The starting design was a 77-residue minibinder modelled against a DUF4136 domain-containing protein from an unclassified Deinococcus. Every structure and every change in binding described here is a computational prediction, not an experimental observation.

Target sequence: MRRLLALTALLPPTVHAAPTVRAPNLAALNQGQILCYDAIVEIDRREDAPKVRQAEEQIAAALRGLGLRAQEFDAAERCHRVLAFTFRMNNIGAPMLYKASLELQTLMAYDGDVDINVATIWDTEHWGADRQEVTPARVSALFREILTEQLQTFKDDYRSLASAGSRS

Starting binder sequence: GITMVVRPLGPNEDDPDEILVEIRFTYDDGRVVIVRIFLPKDDDYIISYEEPDPNILDIIIFNDTTGEEKRLRVDLR

Predicted structure:
């Protein structure tokens, strides 16, 4: 195309159907096992203990709202499955950079035995940046927004499996 | 069918002789399994898998440099 017509036809591309991929591995949570949960919140390489507690409380509430048996991760006990939230931000010394993830992890067996290594069988990830350092109030707002959104994604995916199973 | 993709993610900040490797499995039915493991950065690896059961994934990491083999089992049930 010698004119912008061909370029224009490509630049609002034909809408593709969104992937209909479900998170079928969340069906593993229907086995009645206790699901452990964990949270890591680090800002400028330091743990933010109040935000860790807030994340743990919100994760626990979300799991109870789904009817799942849940307990806080205890390093002295081997949890078969862990729902793990990680929020890490480097804020000082522009640019501000952050990454947050919510993952369902399962223990892997090593040479036939249970191993300390884990595999991720479901996840959602969020990352971003700002050209400047953000305020403590903005850090807290971002943390709450992302935690809420990721937990909502988990709840929606889990509930979608219950609906699919009912139709079959 | 399972598609396996292996990619390096970068060096281990706590041990410069190791590199973090991501192994991503995507099943035709939409299931995903992701394994992240530290491996010696200068060794050669052959990574393969077996599916002995639709809900079991065995990951085989053979170190071609040392002759050592590591086997990891993921249970999706």

The binder met the target mainly through its third and sixth strands. On the third, binder I34 made backbone hydrogen bonds with target T120 and rested against it, V35 lay against target M108 and A119, and R36 formed a salt bridge with target E103. Just before these, binder R31 leaned on the helical target residues P24 and N25, and the V32 backbone hydrogen-bonded to N25.

On the sixth strand, binder R71 and R73 paired backbone to backbone with target D111 and A109. Binder L72 covered target M108 and Y110, and V74 covered M108 and A119. At the end of the chain, binder L76 sat against target I121, while the backbones of D75 and R77 hydrogen-bonded to target R81. Each mutant was compared with the reference, the best design up to that point.

## Mutant 1: K70E

Predicted affinity was higher with K70E. On the binder's sixth strand, the lysine had only grazed target Y110, whereas the glutamate settled against it. Next door, binder R71 gained a further backbone hydrogen bond to target D111. The contacts leave open whether the benefit came from adding glutamate or from removing lysine. This mutant became the reference.

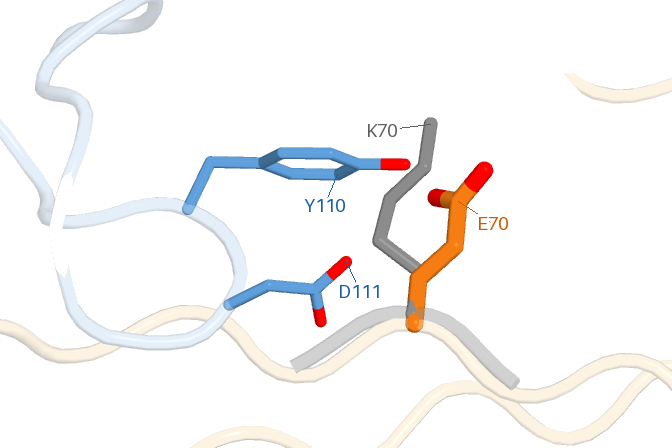
The K70E swap beside target Y110 and D111, with the old side chain in gray, the new one in orange and target residues in blue. The close-ups each come from a single predicted structure, whose polar contacts are dashed; the description keeps to bonds found in a majority of the models.

## Mutant 2: V33A

V33A was computed to be strongly unfavorable. The valine, on the binder's third strand, had only brushed target A119, T120 and I121, yet with alanine the complex could not be modelled reliably. Such light contact does not explain the loss. Valine suits a strand better than alanine does, so it may have supported the binder's own sheet.

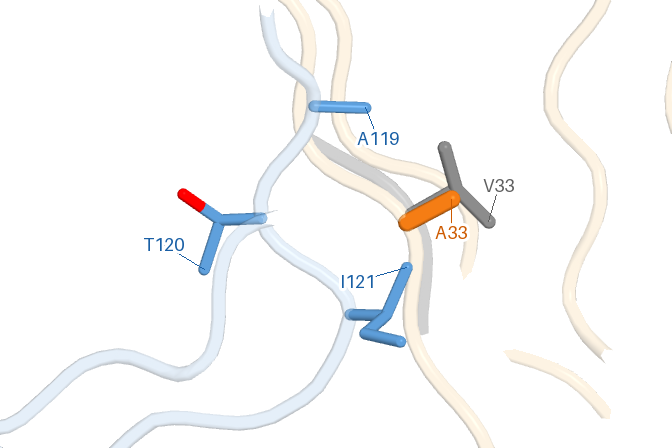
The V33A swap with target A119, T120 and I121.

## Mutant 3: R36Y/L76F

R36Y/L76F was a much poorer predicted binder. Tyrosine at binder position 36 gave up the salt bridge to target E103 and found no lasting partner. Phenylalanine in the terminal loop kept the leucine's contact with target I121 and also reached N25, but the binder moved and its R77 backbone let go of target R81. The lost charge pair and the added bulk were both plausible costs, and this mutant could not separate them.

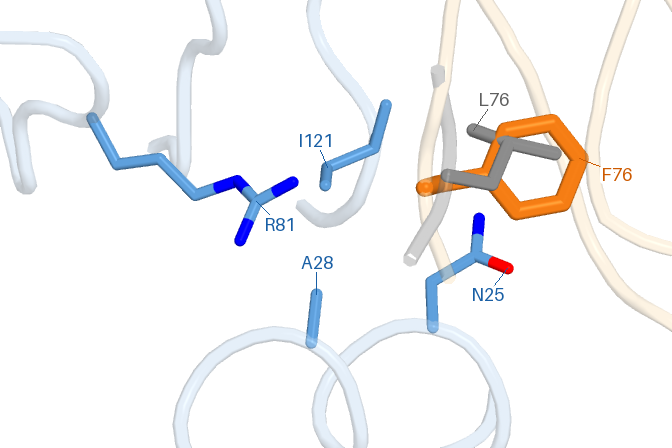
The L76F swap with target N25, A28, R81 and I121.

## Mutant 4: I34L

The calculation strongly disfavored I34L. Isoleucine had paired its backbone with target T120 and laid its side chain against that residue; leucine left no dependable binding arrangement. The two are equal in size, but isoleucine branches at the beta carbon, which favors an extended backbone. That shape may have mattered where the binder's third strand joined the target's strand.

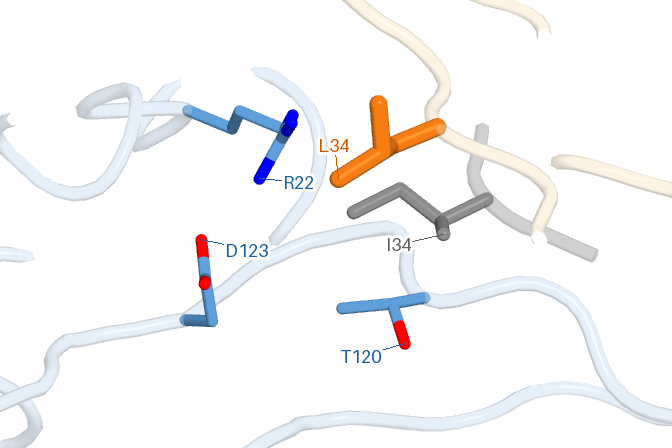
The I34L swap with target R22, T120 and D123.

## Mutant 5: D75N

D75N left predicted affinity about the same. At the end of the binder's sixth strand, asparagine kept the hydrogen bond to target R81, although the binder shifted. That bond came from the backbone, which probably explains why the negative charge was dispensable. The swap was not kept.

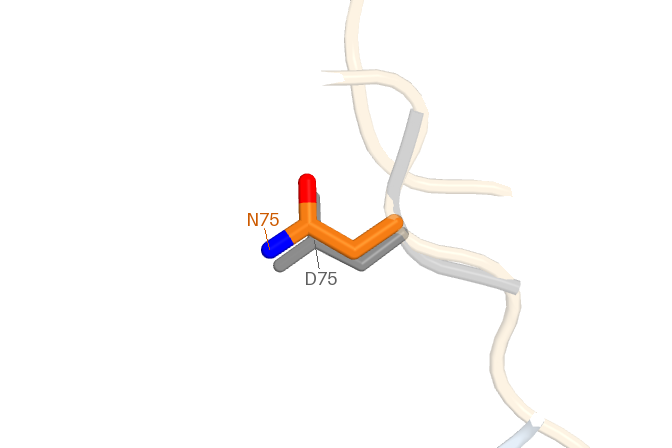
The D75N swap, with no target residue close enough to be drawn.

## Mutant 6: E70G

E70G was computed to be roughly neutral. The glutamate's contact with target Y110 disappeared, and in a shifted complex the glycine only skimmed target D111 and V114. Since removing the side chain cost so little, the earlier gain may have owed more to losing lysine than to anything glutamate supplied. The reference kept E70.

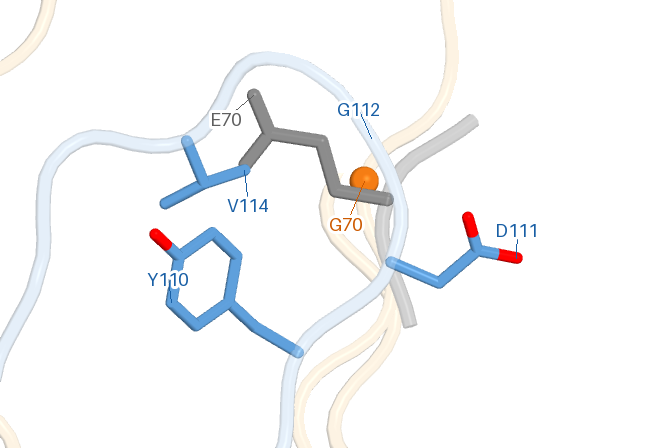
The E70G swap with target Y110, D111, G112 and V114.

## Mutant 7: I34F

With I34F, predicted affinity was lower. Phenylalanine preserved the backbone pairing and side-chain contact with target T120 and extended to D123. Binder V33 also closed on target I121. However, the binder was displaced: its R36 came near the like-charged target K99, and its R71 lost its backbone bonds to target D111. The ring seems to have gained local contact at the expense of the other strand's fit.

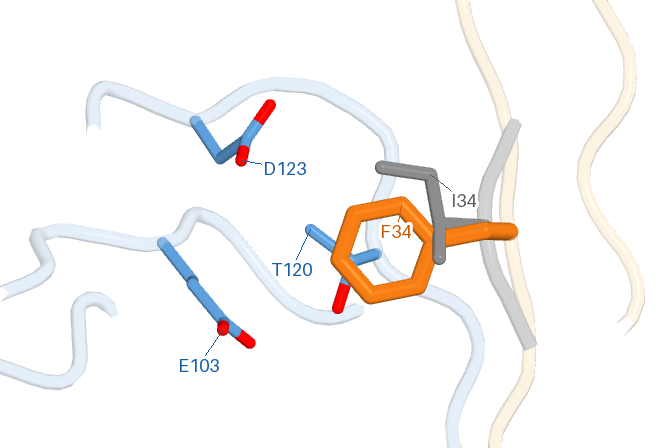
The I34F swap with target E103, T120 and D123, the old binder laid onto the new pose.

## Mutant 8: L72V

L72V made a far poorer predicted binder. Valine still touched target M108 and Y110 from the sixth strand, but the binder repositioned, its E70 left Y110, and its R71 lost the extra backbone bond to target D111. Leucine's longer reach probably filled this hydrophobic patch at a spacing that also suited its neighbors.

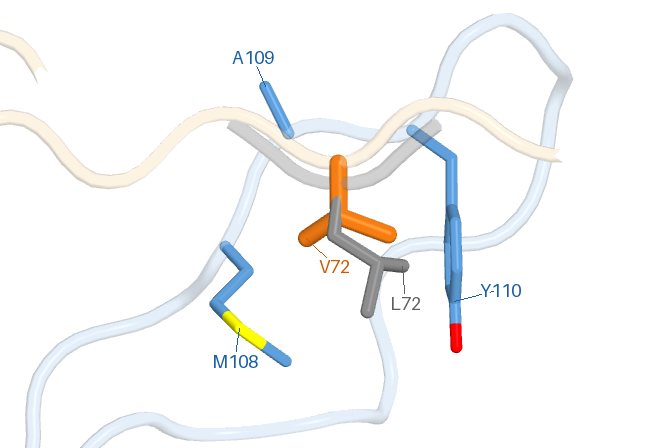
The L72V swap with target M108, A109 and Y110.

## Mutant 9: I34R

I34R was heavily disfavored by the calculation. Arginine retained the isoleucine's contacts with target T120, added a hydrogen bond to it, and formed salt bridges with target E103, D123 and E125. Meanwhile the binder shifted, its R36 lost E103, and its R71 lost backbone pairing with target D111. The new arginine may have competed with R36, and its charge pairs apparently could not make up for the disturbed strand pairing.

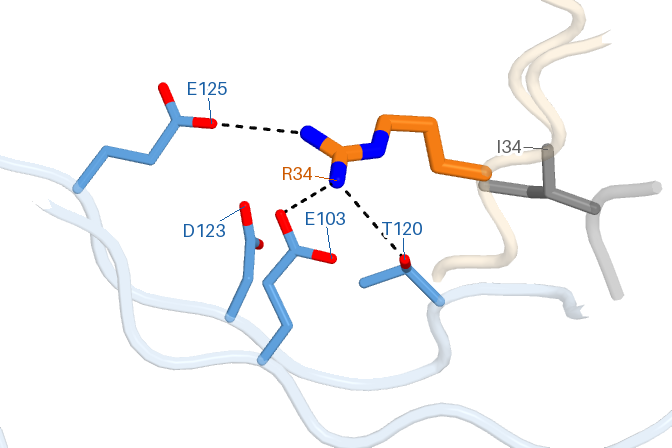
The I34R swap with target E103, T120, D123 and E125.

## Mutant 10: D29Y

Predicted affinity was much lower for D29Y. In the loop before the binder's third strand, aspartate and tyrosine alike made only glancing contact with target P24. Binder R31 gained a hydrogen bond to target N25, while R71 lost its extra bond to target D111. These small changes do not account for the drop. Aspartate often stabilizes turns, so the cost may have arisen within the binder.

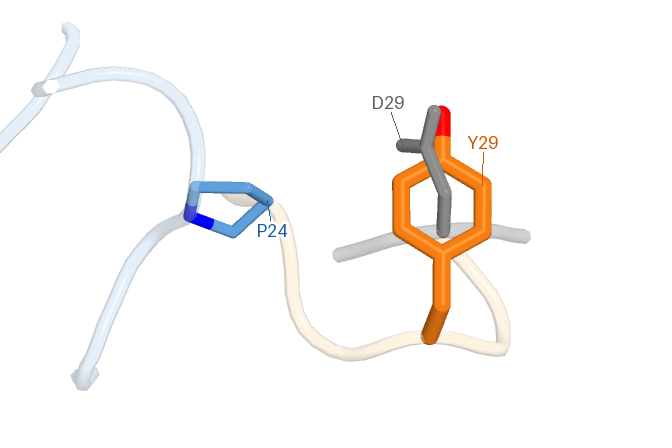
The D29Y swap with target P24.

## Mutant 11: I34Y

I34Y was computed to be unfavorable. Tyrosine held on to target T120, and both touched and hydrogen-bonded to target D123. As with phenylalanine, the binder moved, its V33 met target I121 and its R36 approached target K99. The R36 salt bridge to E103 and the extra R71 bond to D111 were lost. Aliphatic, aromatic and charged replacements had all fallen short here, suggesting a need for isoleucine's compact, beta-branched shape.

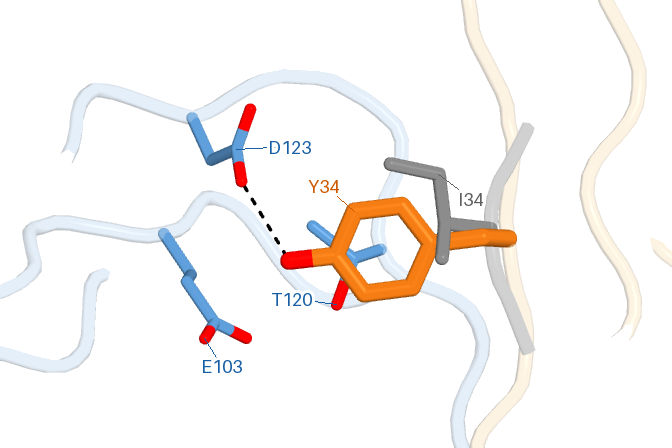
The I34Y swap with target E103, T120 and D123, the old binder laid onto the new pose.

## Mutant 12: L76Y

The L76Y mutant was a much poorer predicted binder. Tyrosine kept the contact with target I121 and added N25, while the binder shifted and its R77 backbone lost target R81. This repeated the pattern seen with phenylalanine, now with R36 intact. An aromatic ring was probably too bulky here, which may also have contributed to the R36Y/L76F result.

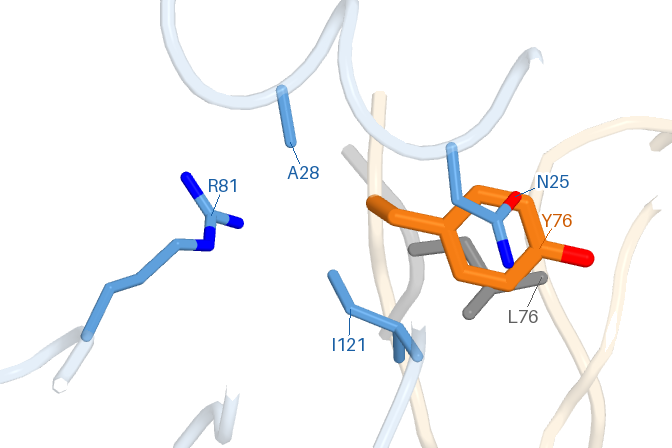
The L76Y swap with target N25, A28, R81 and I121.

## Mutant 13: L76D

The calculation came down strongly against L76D. Leucine had offered target I121 a nonpolar partner, and with aspartate no credible complex emerged. Placing a carboxylate against a hydrophobic side chain is likely to be costly. Together with the aromatic swaps, this pointed to a preference for a medium-sized aliphatic residue.

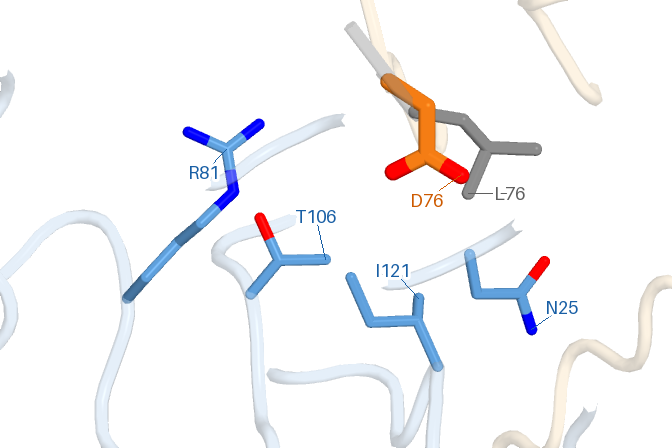
The L76D swap with target N25, R81, T106 and I121.

## Mutant 14: E70H/D75E

E70H/D75E was favored by the calculation. Histidine at binder position 70 stayed against target Y110 and added hydrogen bonds to Y110 and D111. Glutamate at position 75 lost the backbone bond to target R81 and only grazed R81 and T106. The binder shifted, and its V35 left target A119.

Histidine's ring can both lie against tyrosine and donate a hydrogen bond to aspartate, which makes it a plausible contributor. Neither swap was tested alone, however, so the gain belongs to the pair. Both were carried into the new reference.

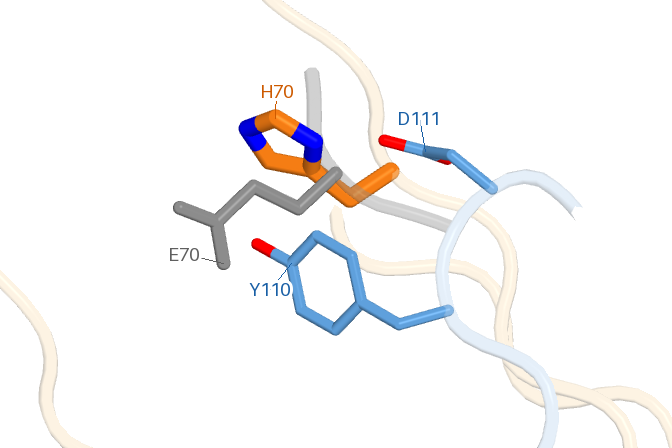
The E70H swap with target Y110 and D111.

## Mutant 15: R71Q

R71Q made no appreciable difference to predicted affinity. Glutamine kept the backbone hydrogen bonds that arginine had made with target D111. This sixth-strand position seemed to work through its main chain, with little need for a positive charge. R71 stayed in the reference.

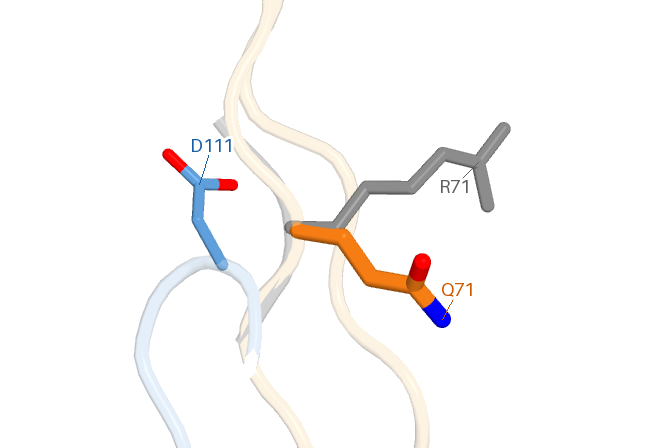
The R71Q swap with target D111.

## Mutant 16: F38N

F38N gave a better predicted binder. Neither phenylalanine nor asparagine, on the binder's third strand, kept a consistent contact with the target, and binder R77 lost its backbone bond to target R81. The contacts therefore do not explain the gain, which may have come indirectly through the binder's own structure. The swap was kept.

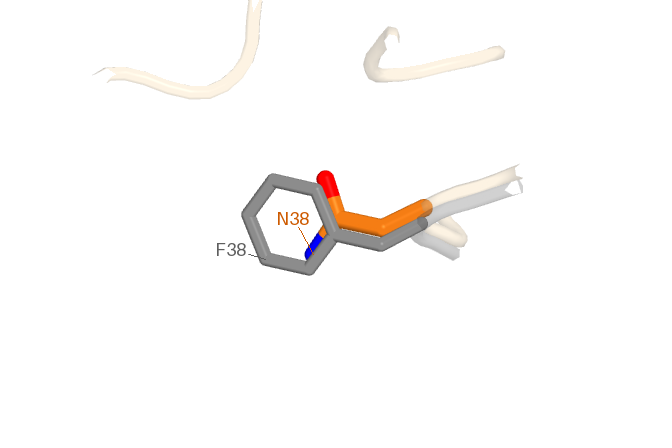
The F38N swap, with no target residue close enough to be drawn.

## The resulting design

The best design was this last mutant, carrying F38N/K70H/D75E relative to the start. Its predicted affinity was far higher than that of the starting design, and its interface was modelled with confidence.

Final binder sequence: GITMVVRPLGPNEDDPDEILVEIRFTYDDGRVVIVRINLPKDDDYIISYEEPDPNILDIIIFNDTTGEEHRLRVELR

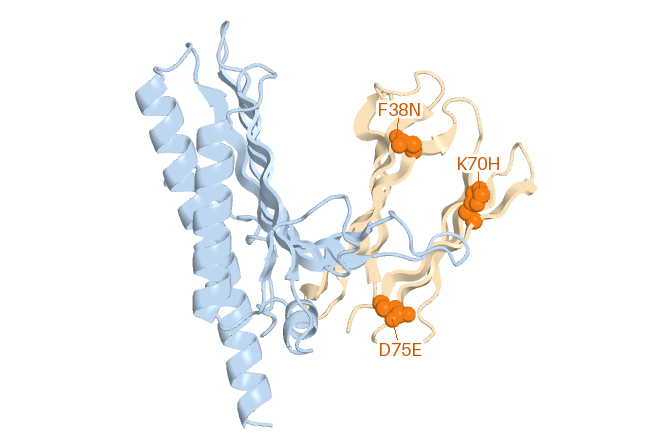
The whole final complex, with the target in pale blue, the binder in pale orange and the side chains that differ from the start as orange spheres.

## What the predictions favor

The predictions favored a binder that paired backbones with the target along both contacting strands: binder I34 with target T120, and binder R71 and R73 with target D111 and A109. Binder V35, L72 and V74 supplied aliphatic cover for target M108, with L72 also meeting Y110 and V74 meeting A119. Binder R31 and V32 held the target's P24 and N25 edge, and R36 kept its salt bridge with target E103, though it was never swapped alone.

On the binder, the preferred side chains were beta-branched V33 and I34, the longer leucine at 72, and aspartate over tyrosine at 29. Histidine at 70, beside target Y110 and D111, was favored together with E75, and asparagine was preferred to phenylalanine at 38. Positions 71 and 75 tolerated neutral polar residues, and the bonds to target R81 were dispensable. Leucine remained the best residue tried at 76, although its contact with target I121 was no longer steady in the final model.

The changes to avoid were trimming V33 or L72, placing an aromatic or acidic residue at 76, and replacing I34, even with side chains that reached the target's acidic patch. In these models, new local contacts did not pay when the strand pairing or its supporting bonds suffered.